The starting design is a 72-residue minibinder directed at a WxL domain-containing protein from Lactococcus garvieae. It lays a single strand between two strands of the target, pairing its backbone with both, while two helices add contacts alongside. All structures and binding effects described here are computed predictions, not experimental measurements.

Target sequence: MEMKMNLKKKMSLFGIALACSGTLATAGNVFADSATAQDTPVTAKITVDKLPDTPDLPKPVPGNPDNDNTNNDNSKPVTSDAKVAFAYIPLAMTGSAAFTNNGGAASVPLSVSDAQGGHASSVGHVGVKDQTKEKNSWKLQAAFTTADAELAGSNITLEDGKVQMNDKGNLIALANAEVTAVANPTLTAAPTDILSADNTKSQYGVYDYQFKNAKLNVVDSAKVSAGDHAGTINWTLIDVPQP

Starting binder sequence: GERRSFRFLAFAYASPEDQARNRVLQALAARMAARGATPEQRRRLIELFEAVARGEVGEEFERRLRELAREV

Predicted complex (target, then binder):
């Protein structure tokens, strides 16, 4: 007895598919026939437009200087099946300095690093995956906060910010400037824009914000005691399309 | 003059859950700054920030957070 007998109750999805694919009520294995006889590649495909749930971080590529400074052990991937989502962020930014009692403003170079300060690089990356192929207005923002009163009023500056397409780890220029980047943002407790999707153009891919030479800008170094001081950088996507 | 060595660590967060945990840890940090904290308590606070950054936020994290919060 055929498993597709008219007397068997099927999930509505299966029943709908049989009805849509032909005028037959039994018999034909429509899915098998379609797969074997009419498998033009679905442009359909499939092809489809799904990016990996966990895109590659930037990786060394000979002859590409943007990739040559990358250290994947100082970043963490972010897994998501959402249409617009983070792909990866740095783990930490760390730095050291020696201050005297003379005081005054001071800048402390920061490396992008693991949480212990290892795997350090002067270059950092934030990845944003957009698999919509739509004209979006999302923004990536960043904020820096610290509850350390000795660092009150301090900020973090980033330099040489730019956006590229991450094509399976290789960073390449955007073809249509569909996302724009802030080159030299100052991070404070108030979120500031880092990337903006240009709503006159379509977005698709993994967009990599690269920055260099982060610095902690201390207001009064005389107030900063010896030892470890902590803060956080919060990355936020706003105005993302609804699921 | 005397030279003071310091190290700065900024941990990066992106998820709404981690940002909520960050707000709790920042409030705890502010209370510790206002009341004073031992070097050991400051180290434990930094370890909690790191645990959030590493995604290690289960029962052990919650217990350590509660223990530190009761002390300060």
């Amino acid at each position: 007895m055929e498993m597709k007998m008219n007397l068997k109750k099927k999930m509505s999805l299966f029943g709908i598919a049989l009805a849509c694919s032909g005028t037959l009520a039994t018999a034909g294995n429509v899915f098998a026939d379609s797969a074997t006889a009419q498998d033009t590649p679905v442009t359909a495909k499939i092809t489809v437009d799904k990016l990996p749930d966990t895109p590659d971080l930037p990786k060394p590529v000979p002859g590409n200087p943007d990739n040559d400074n990358t250290n994947n052990d100082n970043s963490k991937p972010v897994t998501s099946d959402a249409k617009v989502a983070f792909a990866y962020i740095p783990l930490a930014m760390t730095g050291s300095a020696a201050f005297t009692n003379n005081g005054g403003a001071a800048s402390v170079p920061l490396s992008v690093s693991d949480a212990q300060g290892g795997h350090a690089s002067s270059v950092g990356h934030v990845g944003v995956k957009d698999q919509t192929k739509e004209k979006n207005s999302w923004k990536l923002q960043a904020a820096f906060t610290t509850a350390d009163a000795e660092l009150a009023g301090s900020n973090i500056t980033l330099e040489d910010g730019k956006v590229q397409m991450n094509d399976k780890g290789n960073l390449i220029a955007l073809a249509n400037a569909e996302v724009t980047a802030v080159a030299n943002p100052t991070l404070t407790a108030a979120p500031t824009d880092i990337l903006s999707a240009d709503n006159t153009k379509s977005q698709y891919g993994v967009y990599d914000y690269q920055f260099k030479n982060a610095k902690l800008n201390v207001v009064d170094s005389a107030k900063v005691s010896a030892g470890d001081h902590a803060g956080t950088i919060n990355w936020t996507l706003i105005d993302v399309p609804q699921p | 003059g005397e030279r003071r060595s310091f190290r700065f660590l900024a941990f990066a967060y992106a998820s709404p859950e981690d940002q909520a945990r960050n707000r709790v840890l920042q409030a705890l940090a502010a209370r510790m700054a206002a009341r004073g904290a031992t070097p050991e308590q400051r180290r434990r606070l930094i370890e909690l920030f790191e645990a959030v950054a590493r995604g290690e936020v289960g029962e052990e994290f919650e217990r350590r957070l509660r223990e530190l919060a009761r002390e300060v």

The binder strand, R4 to Y13, runs between target segments L91 to F99 and G227 to W235. From the first binder helix, Q19, N22 and Q26 make hydrogen bonds, and from the second, I46, F49 and E50 rest against the target surface. Each trial modifies the best design so far, called the reference, and is compared with it.

The first trial is R3N+F8R. Binder R3, in a loop, only grazes target A98 to T100, while F8 sits in a pocket that includes target L110, F144, L151, I156 and L216. Computed binding goes down sharply, and no reliable pose emerges. Burying a charge among nonpolar side chains is a likely cause, although this trial does not separate the substitutions.

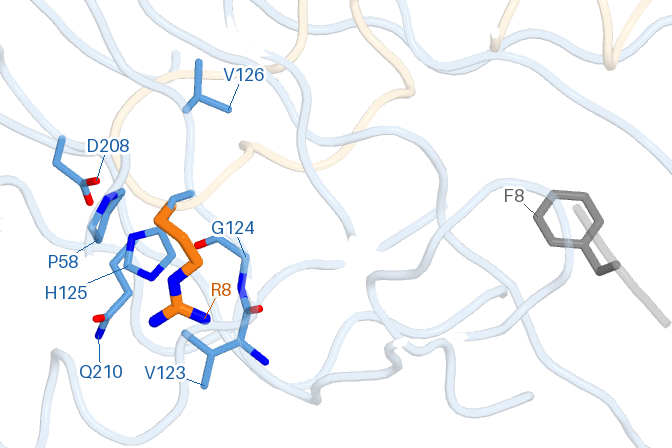
F8R laid onto the earlier pose, with the old side chain gray, the new one orange and target residues, including P58, H125 and D208, blue. Each close-up shows one of several predicted models, with close polar atoms joined by dashes; the description keeps to bonds found in a majority of the models.

F6T+F8A replaces two rings on the binder strand: F8 in its pocket, and F6, which lies against target A97, F99, L216, V224 and H229. The pair is predicted to weaken binding greatly. The variant cannot be placed with confidence, plausibly because two small side chains leave too much hydrophobic space unfilled.

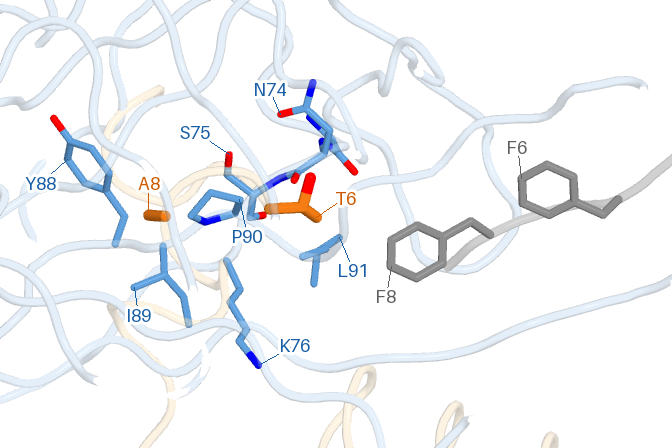
F6T+F8A laid onto the earlier pose, with target residues including K76, Y88, I89 and L91.

F49Y adds a hydroxyl to a second-helix ring that touches target T232. The predicted effect is positive, and the variant becomes the reference. Y49 reaches target A230 as well as T232, binder I46 also meets A230, and binder Q26 gains a hydrogen bond to target T145. The helices may settle more closely against the target.

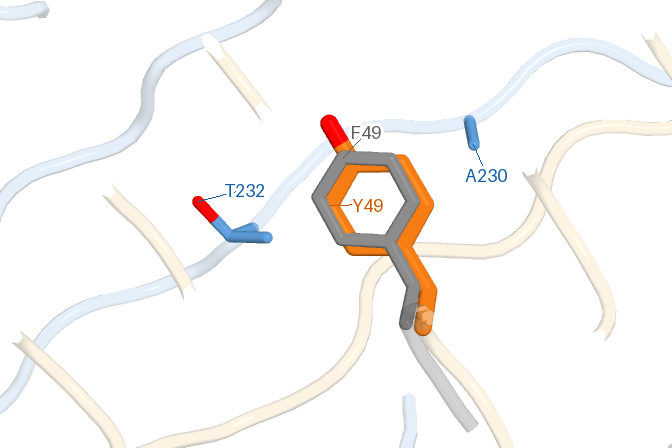
F49Y beside target A230 and T232.

In the first helix, Q26I replaces the glutamine that hydrogen-bonds to target T145, T232 and the backbone of A147. This substitution is expected to reduce affinity and is set aside. Isoleucine only brushes those residues, suggesting that this polar patch needs the reach and hydrogen bonding of the amide.

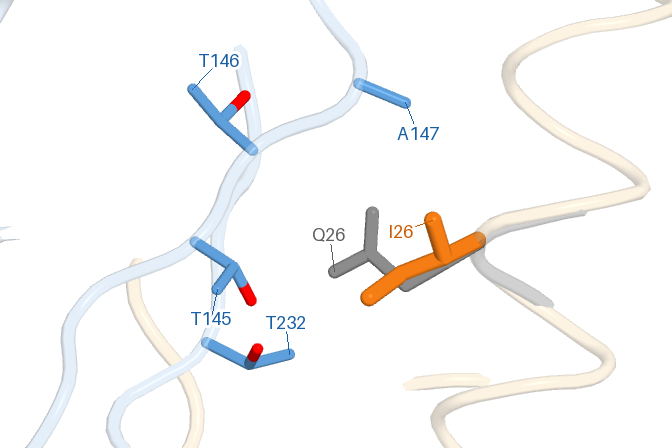
Q26I with target T145, T146, A147 and T232.

Y13F removes the hydroxyl from a strand residue that leans on target T232 and pairs with the backbone of I233 and W235. The variant scores below the reference. Phenylalanine keeps all of these contacts, so they do not explain the result. The cost may be indirect, since hydrogen bonds from binder Q26 to target A147 and from binder E50 to target Q116 disappear.

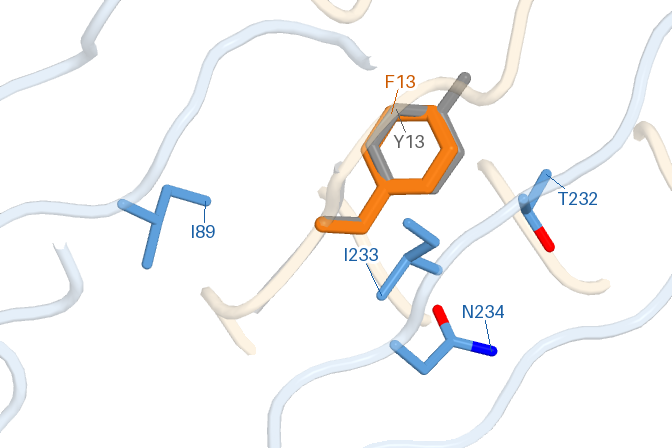
Y13F with target I89, T232, I233 and N234.

Q19N+Y49F alters both helices. Binder Q19 hydrogen-bonds to the backbone of target W235, and Y49 covers target A230 and T232. The predicted effect is strongly negative. The shorter N19 bonds to target N234 instead, and binder N22 loses its own bond there. F49 keeps the ring contacts, but binder Q26 releases target T145. A disturbed polar network probably outweighs some new packing elsewhere, with each substitution's share unresolved.

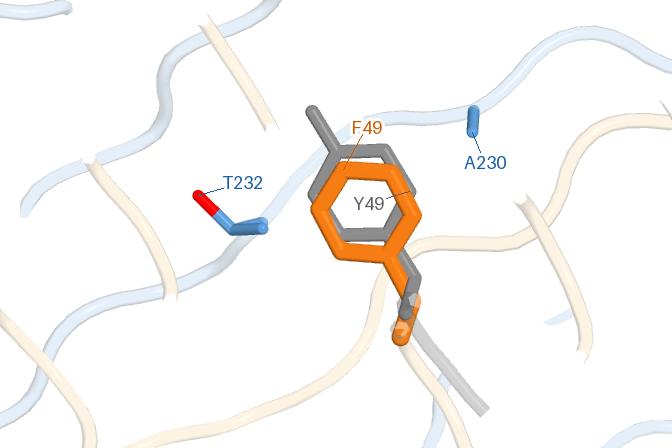
Y49F beside target A230 and T232.

A33R puts a long, charged side chain on the first helix, where alanine makes only glancing contact with target A147. It is expected to reduce affinity severely. There is no dependable pose to interpret, though arginine may crowd the nearby target loop or disturb the binder's own fold.

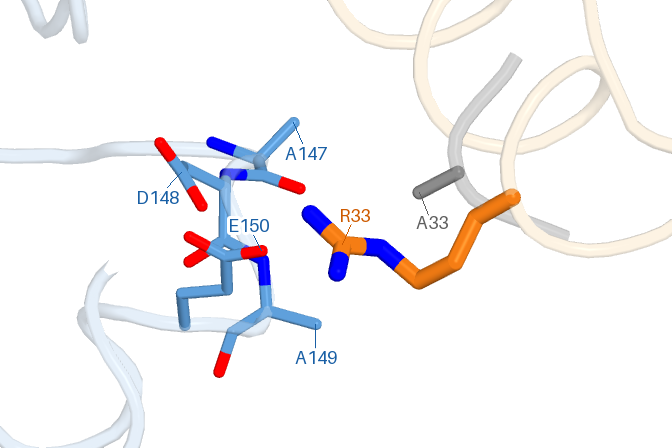
A33R laid onto the earlier pose, with target A147, D148, A149 and E150.

R3N is now tried alone, at a binder loop position that in the reference rests on target A98. Computed binding is essentially unchanged, and R3 stays. Asparagine skims target F99 and T100. Tolerance at this edge position points to F8R as the main source of the loss in the first trial.

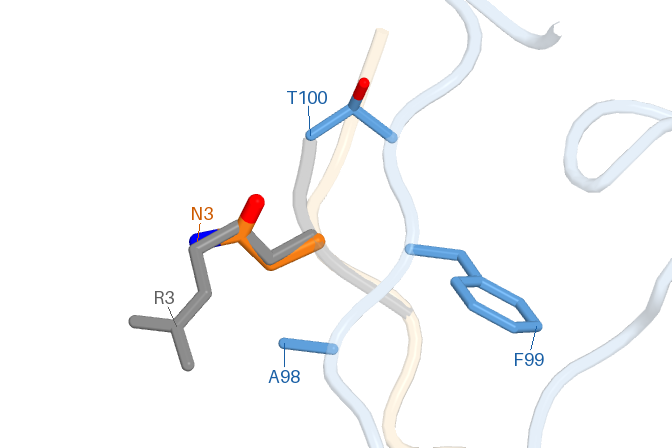
R3N near target A98, F99 and T100.

I46Y enlarges a second-helix residue seated against target D228 and A230. The variant scores far below the reference. Tyrosine retains only the A230 contact, binder L9 also leaves target D228, and binder N22 and Q26 lose hydrogen bonds to target N234 and A147, respectively. The ring seems too bulky to fit without shifting its neighbours.

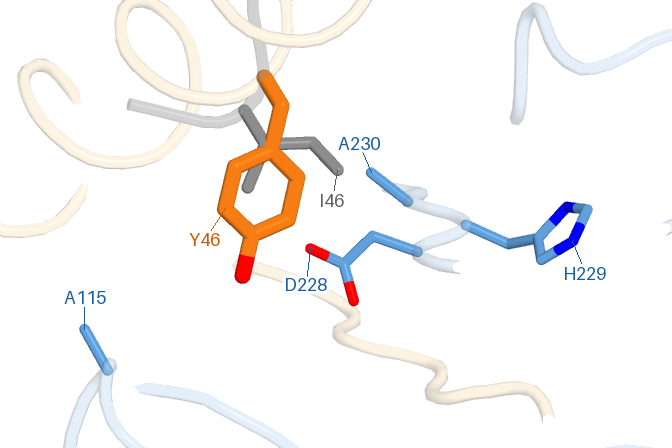
I46Y with target A115, D228, H229 and A230.

F8Y adds a hydroxyl to the binder ring enclosed by target F144, L151, L216 and their neighbours. Predicted binding stays about level, so F8 is retained. Tyrosine hydrogen-bonds to target T146 and the backbone of A230 and G231, but gives up L110 and I156, while binder Q26 loses bonds to target A147 and T232. The gains and losses appear to cancel.

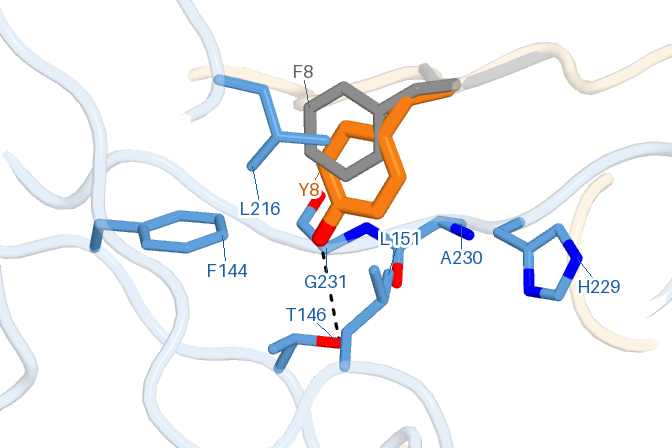
F8Y among target residues including F144, T146, L151, A230 and G231.

S5H+F6I changes adjacent strand positions. Binder S5 pairs with the backbone of target G227, and F6 with that of A97, its ring now touching target A97, F99, V108, L151, L216, V224 and H229. Computed binding goes up, and both substitutions enter the reference. The backbone pairing persists, although I6 touches only A97, F99, V224 and H229. Farther away, binder F11 meets target A92 and binder R54 meets target L91. Better overall seating is possible, but neither substitution can be credited alone.

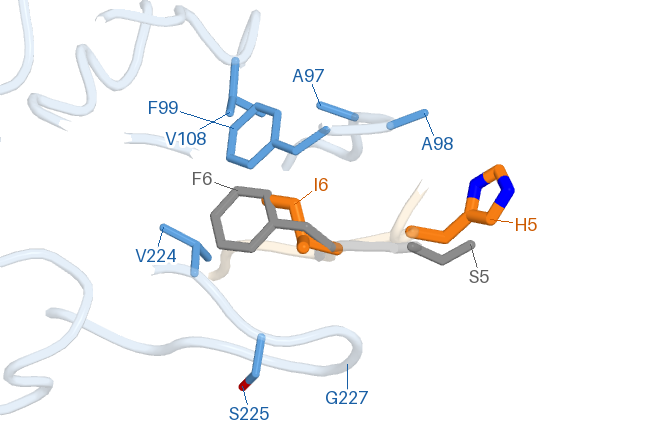
S5H+F6I with target residues including A97, F99, V224 and G227.

Y13G removes the binder side chain that lies on target T232. It is predicted to weaken binding substantially. Backbone pairing survives, but the packing is gone, as are hydrogen bonds from binder N22 to target T232 and from binder Q26 to target A147. New contacts elsewhere do not compensate. Together with Y13F, this suggests that the whole tyrosine helps position the first helix, and glycine may also loosen the strand.

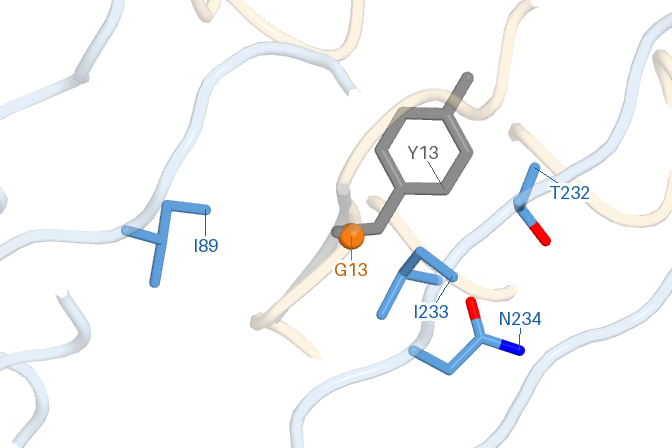
Y13G with target I89, T232, I233 and N234.

F8Y+L9N changes the binder's pocket phenylalanine and the adjoining leucine, which touches target T94, A115 and D228. Computed binding goes down steeply. Y8 again bonds to the target backbone, while N9 keeps T94 and adds a bond to the backbone of target H229 but loses A115 and D228. The salt bridge from binder R7 to target D228 also breaks. Since F8Y alone is roughly neutral in the earlier reference, losing the leucine is the likelier cause.

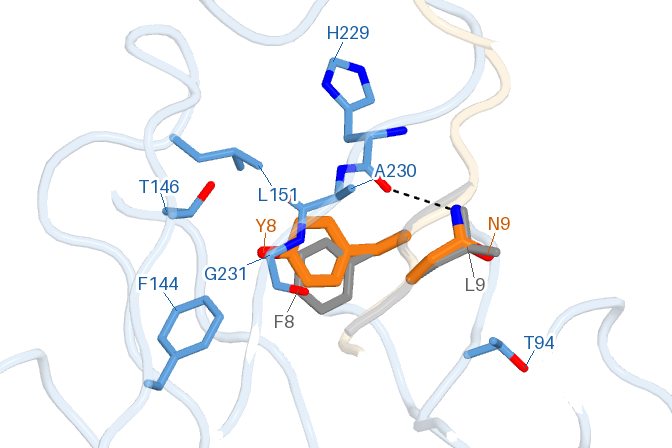
F8Y+L9N with target residues including T94, F144, H229 and G231.

A12Q lengthens a strand residue whose contact is a backbone pairing with target L91. The substitution is expected to enhance affinity and is carried forward. Glutamine preserves the pairing, lies against target P90, L91, M93 and I233, and hydrogen-bonds to W235, while its backbone bonds to target K76. Although binder A10 loses touch with I233, the new side chain apparently fills unused space and finds a partner for its polar tip.

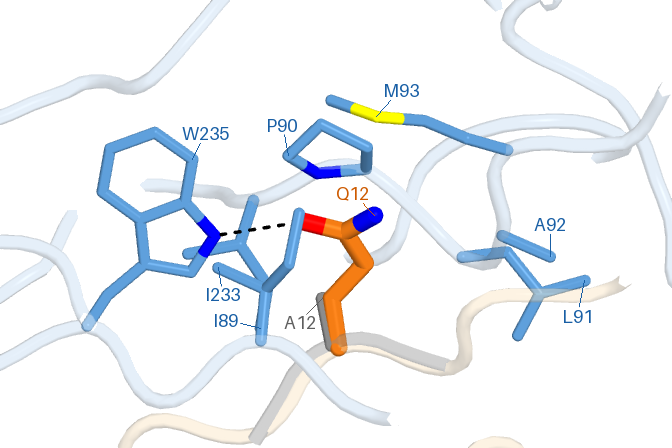
A12Q among target residues including P90, L91, M93, I233 and W235.

I6F+Q12I restores the ring where binder I6 touches target A97, F99 and H229, and replaces the glutamine bonded to target K76, L91 and W235. The predicted effect is negative, and the reference stands. Both new side chains make wider nonpolar contact, F6 adding target V108, L216 and V224, but position 12 loses its hydrogen bonds, including the backbone pairing. The extra packing may not repay that loss, though either substitution could contribute.

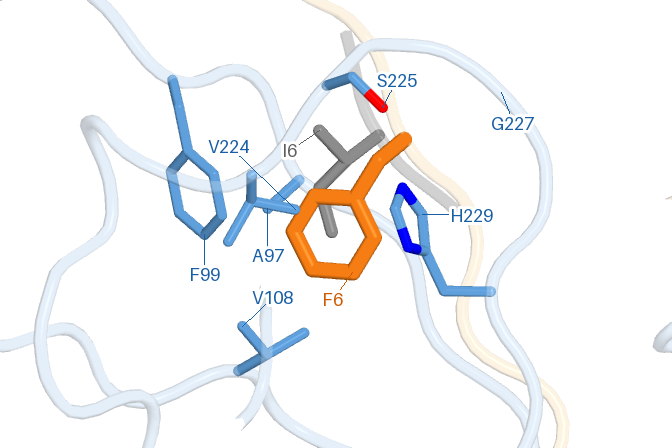
I6F with target residues including A97, F99, V108, V224 and H229.

The best design overall carries S5H+F6I+A12Q+F49Y. It is predicted to bind far more strongly than the starting design, and its interface is modelled with confidence.

Final binder sequence: GERRHIRFLAFQYASPEDQARNRVLQALAARMAARGATPEQRRRLIELYEAVARGEVGEEFERRLRELAREV

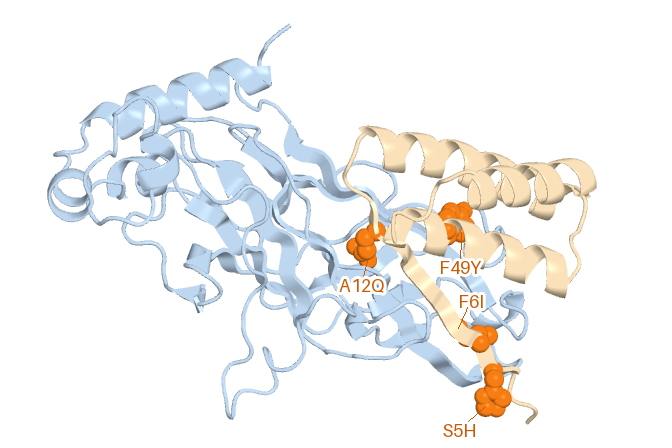
The whole final complex, with the target pale blue, the binder pale orange and the side chains that differ from the start as orange spheres.

For this target, the predictions favor a binder strand paired along both edges from R4 to Y13. Position 8 suits an aromatic ring, phenylalanine or tyrosine, in the hydrophobic pocket. Leucine is favored at 9, with R7 nearby pairing its charge with target D228, as are glutamine at 12, for packing and hydrogen bonding together, and tyrosine at 13. Histidine at 5 and isoleucine at 6 are supported as a pair, and position 3 accepts arginine or asparagine.

On the helices, the predictions favor the amide network of Q19, N22 and Q26, a small residue at 33, isoleucine at 46 and tyrosine at 49. They disfavor a charge at 8, shrinking 6 and 8 together, a short polar residue at 9, trimming 13, adding bulk at 33 or 46, and exchanging hydrogen-bonded glutamines for purely nonpolar side chains.